Client: The target is a heme-binding protein from Actinomycetes, and the binder is a 68-residue minibinder.
Target sequence: MTEQQKYKVVKKFTDFEIRDYEPCLIAEVSVDGSMNQAGSYGFRPLFNYISQNNISMTAPVIQIPVKSDQWKISFVMPSGSDVSSLPISKNSDVEIKQIPQGFYACLKFSGNYSEAKLDKNLKLLKGALIRESIKEIGGENNWRSARFDPPFKPSFLKRNEIQIPVYWTS
Starting binder sequence: QAKLSDFSPEQQRDIRILQNSNRPNEIKEALGRALDSGMTADQIADVAGLSPDGRALLSDLADEYAAQ

The predicted pose of the binder on its target:
Amino acid sequence: MTEQQKYKVVKKFTDFEIRDYEPCLIAEVSVDGSMNQAGSYGFRPLFNYISQNNISMTAPVIQIPVKSDQWKISFVMPSGSDVSSLPISKNSDVEIKQIPQGFYACLKFSGNYSEAKLDKNLKLLKGALIRESIKEIGGENNWRSARFDPPFKPSFLKRNEIQIPVYWTS
Amino acid sequence: QAKLSDFSPEQQRDIRILQNSNRPNEIKEALGRALDSGMTADQIADVAGLSPDGRALLSDLADEYAAQ
Repeated sequence: MTEQQKYKVVKKFTDFEIRDYEPCLIAEVSVDGSMNQAGSYGFRPLFNYISQNNISMTAPVIQIPVKSDQWKISFVMPSGSDVSSLPISKNSDVEIKQIPQGFYACLKFSGNYSEAKLDKNLKLLKGALIRESIKEIGGENNWRSARFDPPFKPSFLKRNEIQIPVYWTS
Repeated sequence: QAKLSDFSPEQQRDIRILQNSNRPNEIKEALGRALDSGMTADQIADVAGLSPDGRALLSDLADEYAAQ
């Protein structure tokens, strides 16, 4: 079974949910390309990194916008990983970083991972946040997409999300 | 298009490993066995139902395998 980035669901709405994500380590690369291309461009060096170092794949693969045609792609490291014990990439393109604990609004969508679907679902989630009076953390470009299925799983089974960090009080 | 059920039990097992394993070296080994058994990368991508991104990645791994 593929390990997922750990979280608790703290609130469910009709169309999205709020999750409390635990801190985790990620392996991250920066890539140039379209939104559609960035996943493939980033996946290969990350896959090589974990293959060479006998690290299991987890979920999700995270994609973050940086600027026009520039993205960061990340794999979540297995729980129990330690920064000091994770190998340095042979190509030095892969960086190990920590993501701190945080609350995220998460909206699920399935099927093709495309710019049109990302744009649509990002707008839907932002509209839902306004509807529920939930405040986003950071600027309007502070979101991520998450792909939960391995690249070799059938495309119609693919699970995708838009995730936006939010302020949340329990 | 050929269905996964048209292939041998060993080929079917390797395709399922390819689709479901979380271990990169198991994925690479299963791909290698499927290719050695006579499947092409296109056949594998078709019967596994891969997206264009998955197909491109599979092709890269198959090329890597053929080059070693």
Where does the binder sit?

Consultant: It sits mainly against target helix residues Arg44, Phe47 and Ser51 and the loop around Phe152. Binder residues Leu18, Ile27, Leu50, Leu57, Leu58 and Leu61 form a greasy face on target Phe152, while binder Asp60 and Glu64 form salt bridges with target Arg44. The structures and the outcomes alike are computed; no experiment has tested any of them.

Client: The first candidate carries three substitutions: Lys28Tyr on helix 2, and Asp53Tyr and Leu61Phe on helix 4. What do the old residues do?

Consultant: Lys28 packs on target Phe47 and hydrogen-bonds to target Ser51. Asp53 hydrogen-bonds to target Ser40, and Leu61 packs on target Phe47 and Phe152. Together, the substitutions are predicted to diminish binding, so the start remains the running best. Tyr53 gains contact with target Arg147, and Phe61 touches more of the target than Leu61 did. Those added contacts don't explain the loss, and the trio can't be separated.

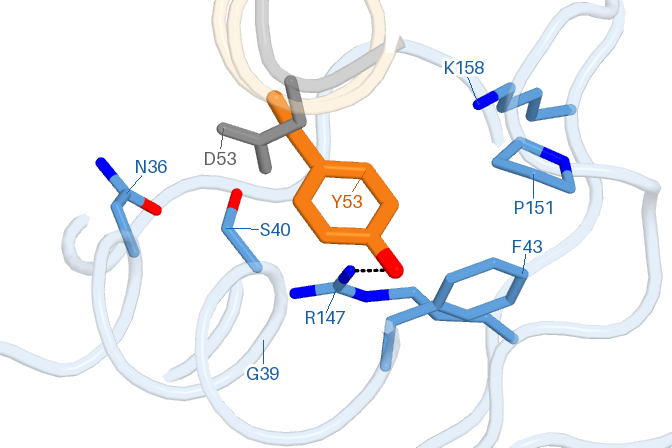
Asp53Tyr, with the old side chain in gray, the new one in orange and target residues, including Ser40, Arg147 and Pro151, in blue. Only one of the repeated predictions is pictured each time, with dashes for its possible hydrogen bonds; some don't hold up in repeat predictions, and the text doesn't count them.

Client: Next, Asn22Trp alone, in the loop between helices 1 and 2.

Consultant: Asn22 hydrogen-bonds to the backbone of target Met1, and its own backbone pairs with that of target Met57. This substitution is predicted to boost binding and is carried forward. Trp22 keeps the backbone pairing and spreads over target Thr2, Met57, Thr58, Ala59, Phe148, Asp149 and Pro150. A likely reason is that a large aromatic side chain covers this mostly nonpolar patch far better than a small polar one.

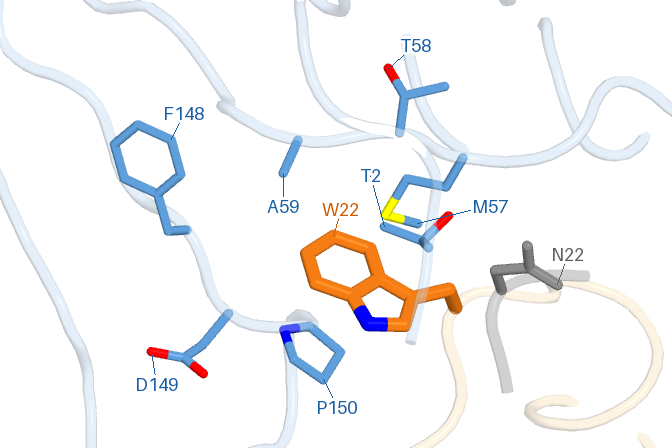
Asn22Trp beside target residues Thr2, Met57, Ala59, Phe148 and Pro150.

Client: On that Trp22 design, the next candidate combines Asn25Lys on helix 2, Ser51Asp in a loop and Leu57Met on helix 4.

Consultant: Asn25 and Ser51 have only marginal contact with the target, whereas Leu57 packs on target Phe43 and Phe152. The set is predicted to boost binding, and all three substitutions join the running best. Lys25 finds no lasting partner. Asp51 now rests on target Ser155, and Met57 reaches target Ser40 as well as the two phenylalanines. Met's longer, flexible side chain may help there, but the gain belongs to the group.

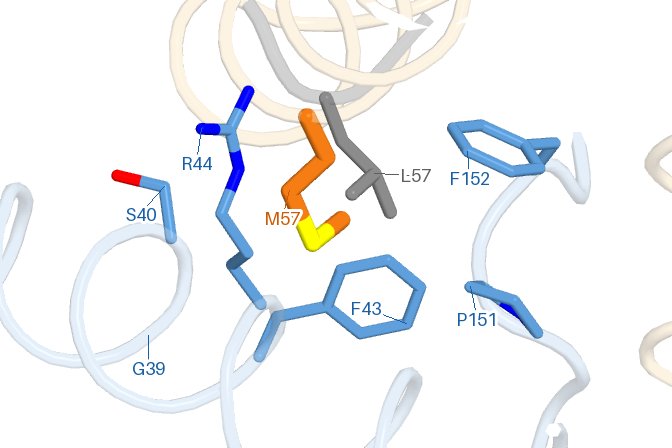
Leu57Met near target residues Ser40, Phe43 and Phe152.

Client: What about Lys28Glu, Met57Val and Glu64Ala together?

Consultant: Lys28 packs on target Phe47 and bonds to target Ser51, Met57 covers target Ser40, Phe43 and Phe152, and Glu64 lies near target Asn48. The combination is predicted to diminish binding severely, and the running best stands. Glu28 and Val57 touch the same target residues as before, so the contact lists explain little. One possible factor is the loss of negative charge at 64, close to target Arg44.

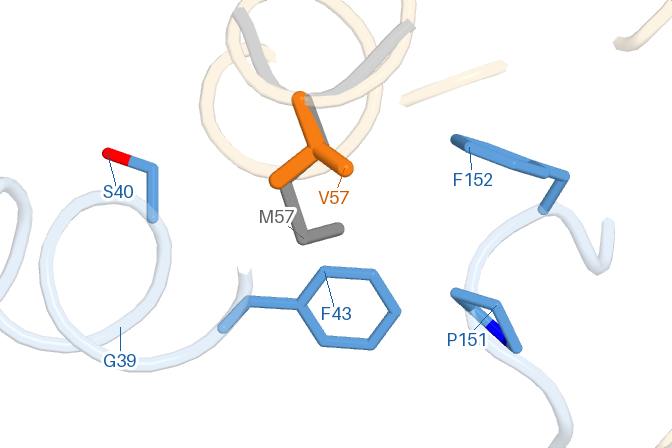
Met57Val near target residues Ser40, Phe43 and Phe152.

Client: Then Leu18Arg on helix 1 with Glu64Leu on helix 4?

Consultant: Leu18 packs on target Phe152, and Glu64 again lies near target Asn48. Predicted binding falls steeply, so neither substitution is kept. The model no longer places the binder reliably, which leaves no new contacts to interpret. Putting a charged side chain where a greasy one met an aromatic ring is a plausible cause, though the two changes are not separated.

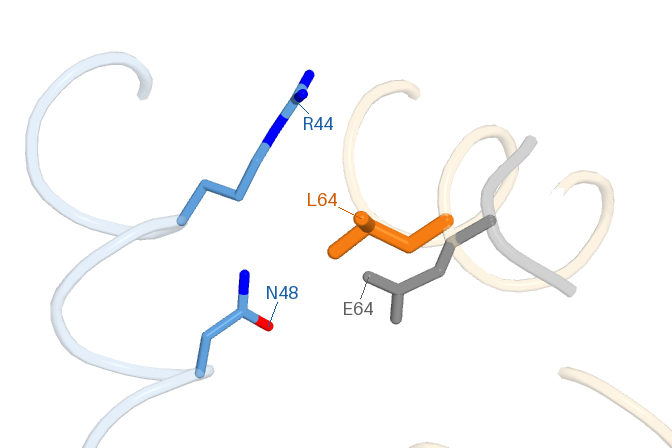
Glu64Leu with target residues Arg44 and Asn48.

Client: Trp22Leu, on its own?

Consultant: Trp22 is the broad loop contact, reaching from target Thr2 across to target Pro150. Replacing it is predicted to diminish binding by a large margin, and Trp22 stays. Leu22 keeps the backbone pairing with target Met57, but its side chain packs only on target Thr2. Since nothing else changes, the loss can be assigned to this position: leucine is probably too small to cover the patch.

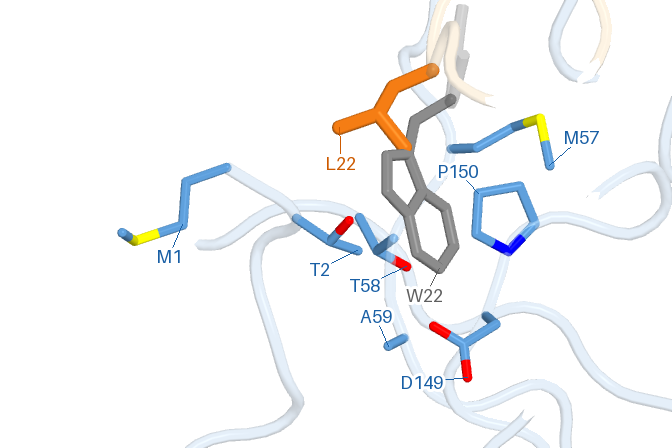
Trp22Leu beside target residues Thr2, Met57, Thr58, Ala59 and Pro150.

Client: Now Leu50Ala, in the loop before helix 4, with Glu64Asp.

Consultant: Leu50 packs on target Phe152; Glu64 sits near target Asn48. A large drop in binding is predicted, and the running best is unchanged. Ala50 hardly reaches target Phe152, while Asp64 actually gains a salt bridge with target Arg44. The lost greasy surface at 50 is the likelier culprit, but that remains an inference from a pair.

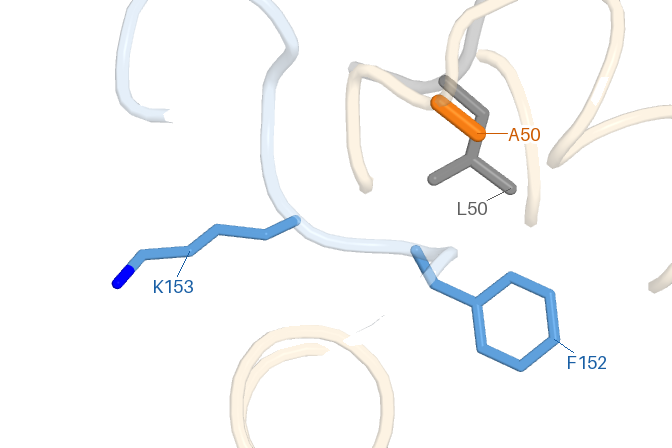
Leu50Ala near target residues Phe152 and Lys153.

Client: Leu58Phe and Leu61Phe, both on helix 4?

Consultant: Both leucines pack on target Phe152, and Leu61 also meets target Phe47. The double substitution is predicted to diminish binding greatly, so both leucines remain. The new rings touch the same target residues, yet contacts elsewhere disappear, including the hydrogen bond from binder Asn20 to target Lys153. The bulkier rings may fit less well than leucine in this crowded spot.

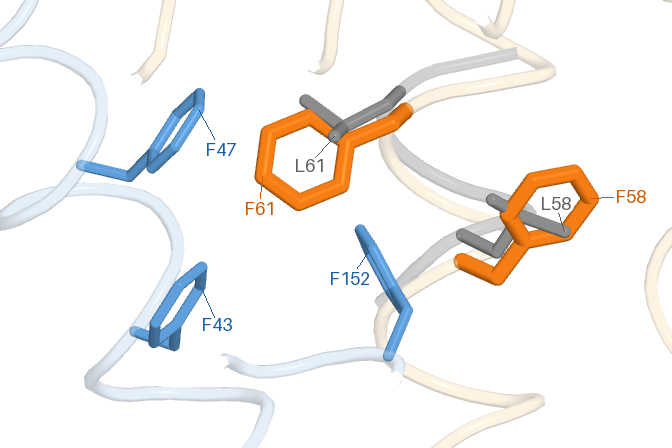
Leu58Phe and Leu61Phe around target residues Phe43, Phe47 and Phe152.

Client: The next candidate has Trp22Gly, Gly49Arg in a loop, and Asp60Glu on helix 4.

Consultant: Trp22 covers its loop patch, Gly49 pairs through its backbone with target Ser155, and Asp60 forms a salt bridge with target Arg44. Predicted binding drops heavily, and none of the three is adopted. Gly22 keeps only the backbone pairing. Arg49 adds contact with target Pro154 and Phe156, and Glu60 preserves the salt bridge. Removing the large side chain at 22 is the most likely cause, in line with Trp22Leu.

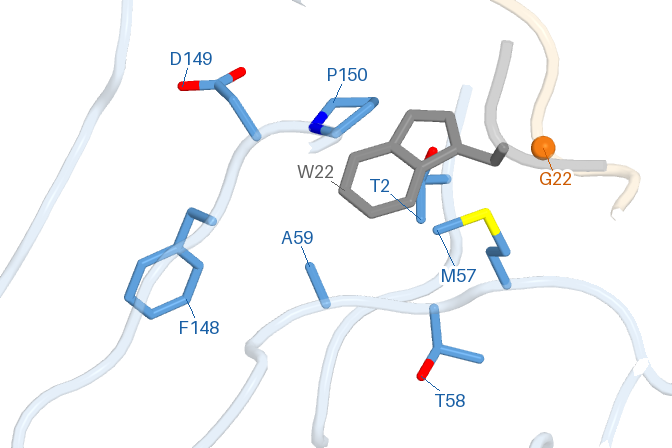
Trp22Gly beside target residues Thr2, Met57, Ala59, Phe148 and Pro150.

Client: Leu18Tyr with Lys28Arg?

Consultant: Leu18 packs on target Phe152, and Lys28 packs on target Phe47 with a hydrogen bond to target Ser51. The pair is predicted to weaken binding markedly, leaving the running best in place. Tyr18 still meets target Phe152, and Arg28 even adds a hydrogen bond to target Asn48. Binder Leu58, however, loses its packing on target Phe152. Perhaps the larger, more polar Tyr18 disturbs the greasy cluster.

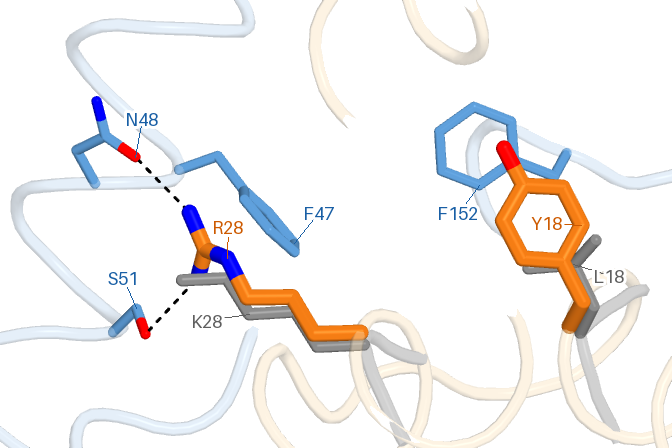
Leu18Tyr and Lys28Arg near target residues Phe47, Asn48, Ser51 and Phe152.

Client: Leu58Met and Asp60Asn, again on helix 4?

Consultant: Leu58 packs on target Phe152, and Asp60 pairs with target Arg44. Predicted binding is essentially unchanged, so the running best is kept as it was. Met58 still covers target Phe152. Asn60 still packs on target Arg44 but, being uncharged, gives up the salt bridge. That bridge seems to matter little by itself, unless Met58 offsets its loss.

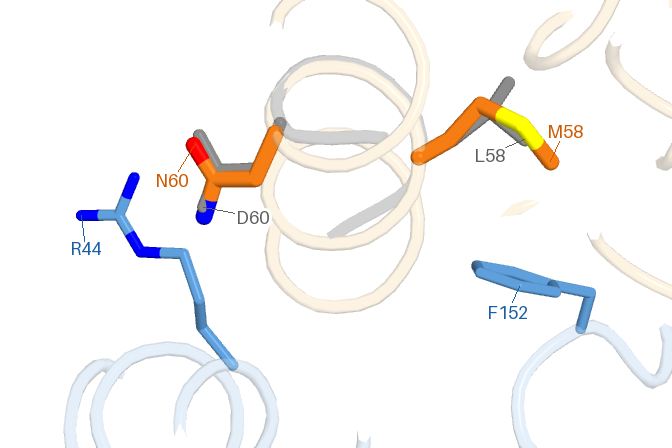
Leu58Met and Asp60Asn with target residues Arg44 and Phe152.

Client: Next come Gln19Lys on helix 1, Ala48Val on helix 3 and Asp51Glu in the loop.

Consultant: Gln19 pairs through its backbone with target Lys153 and packs on target Pro154. Ala48 grazes target Phe152 and Pro154, and Asp51 rests on target Ser155. The trio is predicted to cut binding sharply, and nothing is carried forward. Lys19 loses the backbone pairing, while Glu51 extends to target Asn112. Lys19 also brings positive charge near target Lys153, a possible but unproven reason.

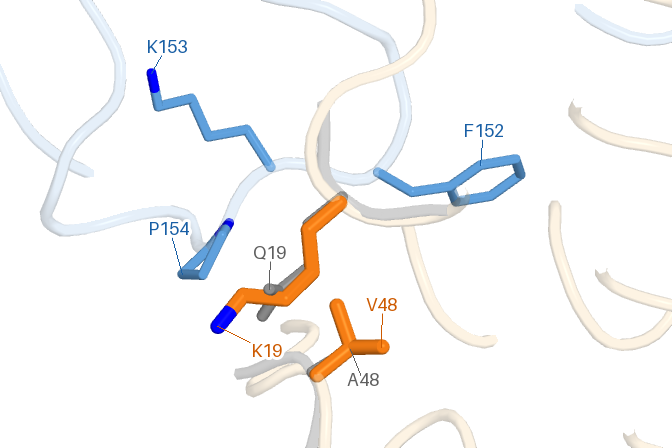
Gln19Lys and Ala48Val near target residues Phe152, Lys153 and Pro154.

Client: Leu18Tyr returns, now with Gln19Glu and Ser21Trp?

Consultant: Leu18 and Gln19 hold their places against target Phe152 and Pro154, and Ser21 skims target Pro150 and Pro151. This candidate, too, is predicted to bind far less well, and the running best survives. The binder's placement becomes unreliable, so no replacement contacts can be read. Three neighboring changes at once leave the cause open.

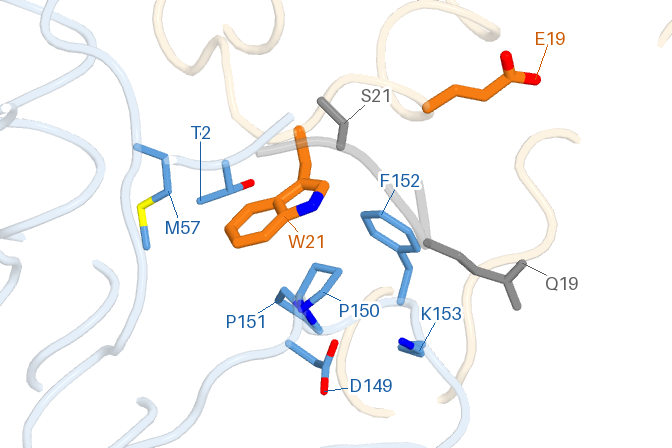
Gln19Glu and Ser21Trp around target residues Asp149, Pro150, Pro151 and Lys153.

Client: Asp53Tyr also comes back, this time with Gly54Ser beside it on helix 4.

Consultant: In the running best, Asp53 packs on target Gly39 and Ser40 and bonds to the backbone of Ser40, while Gly54 barely meets target Phe152. The pair is predicted to boost binding, and both substitutions are carried forward. Tyr53 packs on target Met35, Asn36, Gly39, Tyr113 and Arg147, with hydrogen bonds to target Gln63 and Arg147. Ser54 hydrogen-bonds to target Lys158. Tyrosine's size and its polar hydroxyl plausibly suit this mixed pocket, though Ser54 may share the credit.

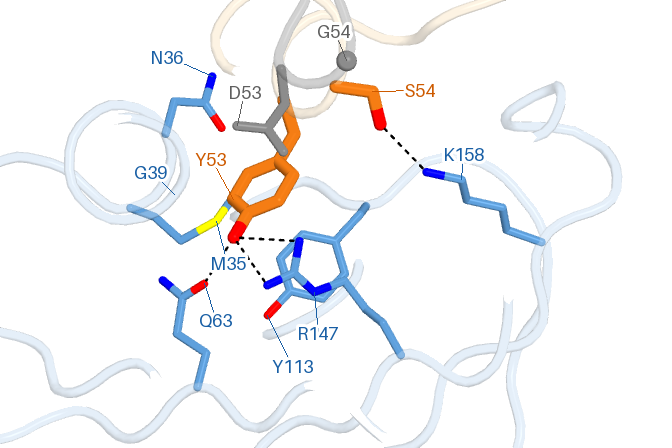
Asp53Tyr and Gly54Ser with target residues Met35, Gln63, Tyr113, Arg147 and Lys158.

Client: On that design, Ala48Leu and Met57Leu?

Consultant: Ala48 grazes target Phe152 and Pro154, and Met57 packs on target Phe43 and Phe152. Together the changes are predicted to diminish binding, so Ala48 and Met57 stay. Leu48 gains no real contact, and Leu57 touches target Ser40 in addition to the phenylalanines. Elsewhere, binder Glu64 loses its salt bridge with target Arg44, which may contribute.

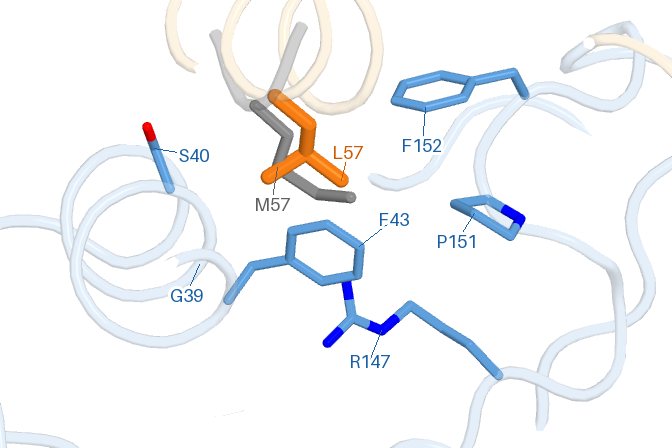
Met57Leu near target residues Ser40, Phe43 and Phe152.

Client: Gln19Asp, Asn20Met and Leu58Phe in one candidate?

Consultant: Gln19 has its backbone pairing with target Lys153, Asn20 only brushes target Pro150, and Leu58 packs on target Phe152. Binding is predicted to suffer badly, and the running best holds. All three new side chains touch the target residues their predecessors did, but the backbone pairing at 19 goes, as does binder Leu18's packing on target Phe152. Extra bulk at 58 may again be a poor fit.

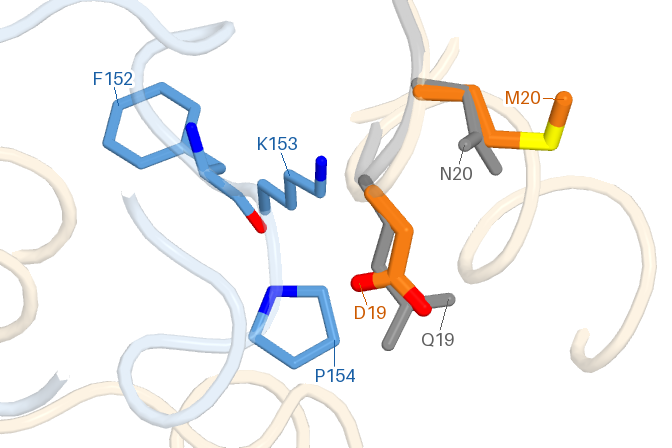
Gln19Asp and Asn20Met near target residues Phe152, Lys153 and Pro154.

Client: Gln19Met by itself?

Consultant: Gln19 pairs with target Lys153 through its backbone and packs on target Pro154. Swapping it makes next to no predicted difference, and the running best is retained. Met19 still packs on target Pro154, but the backbone pairing disappears, along with Leu18's packing on target Phe152. Neither contact, then, appears decisive in this setting.

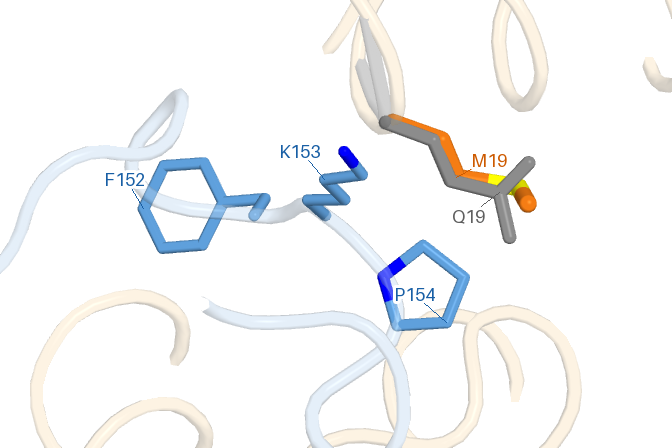
Gln19Met near target residues Phe152, Lys153 and Pro154.

Client: And Gln19Leu with Leu58Tyr?

Consultant: Gln19 plays the same role as before, and Leu58 packs on target Phe152. This pair is predicted to diminish binding strongly and is not adopted. Leu19 still packs on target Pro154 and Tyr58 on target Phe152, but binder Met57 loses its hold on target Phe152. Since Met19 alone is tolerated, the larger, more polar Tyr58 is the likelier problem.

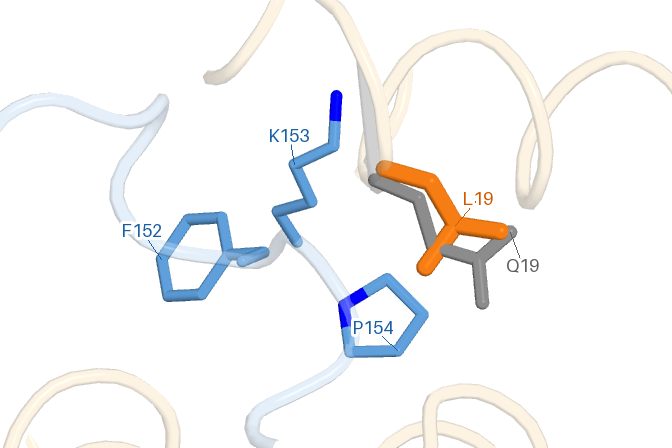
Gln19Leu near target residues Phe152, Lys153 and Pro154.

Client: So which design finishes as the overall best?

Consultant: The one carrying Asn22Trp, Asn25Lys, Ser51Asp, Asp53Tyr, Gly54Ser and Leu57Met, which is predicted to bind far better than the start.
Final binder sequence: QAKLSDFSPEQQRDIRILQNSWRPKEIKEALGRALDSGMTADQIADVAGLDPYSRAMLSDLADEYAAQ

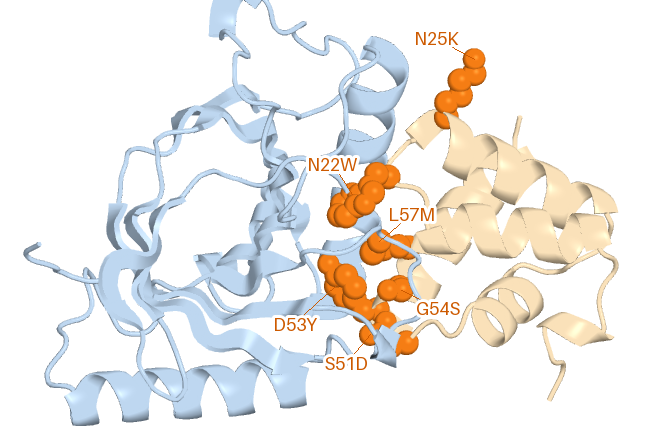
The whole final complex, with the target in pale blue, the binder in pale orange and the side chains that differ from the start as orange spheres.

Client: What does this target want from a binder?

Consultant: The predictions favor a large aromatic side chain at 22, over the target patch from Thr2 to Pro150. This is the clearest lesson, because Trp22Leu fails alone. Around target Phe152, they favor compact, flexible greasy side chains: leucine at 18, 50 and 61, leucine or probably methionine at 58, and methionine at 57. Arginine or tyrosine at 18, alanine at 50, and aromatic rings at 58 or 61 appear only in losing combinations, so they are best avoided, with some doubt about each one.

At 53, tyrosine suits the pocket by target Gln63 and Arg147, at least with Ser54 alongside; its earlier loss came in different company. Asp51 fits near target Ser155, and Lys28 and Glu64 are worth keeping, since every replacement tried there sat in a losing group. Near target Arg44, a negative charge at 60 is reasonable but perhaps not essential. Position 19 tolerates methionine. Whether any of this holds in a real binding experiment remains unknown.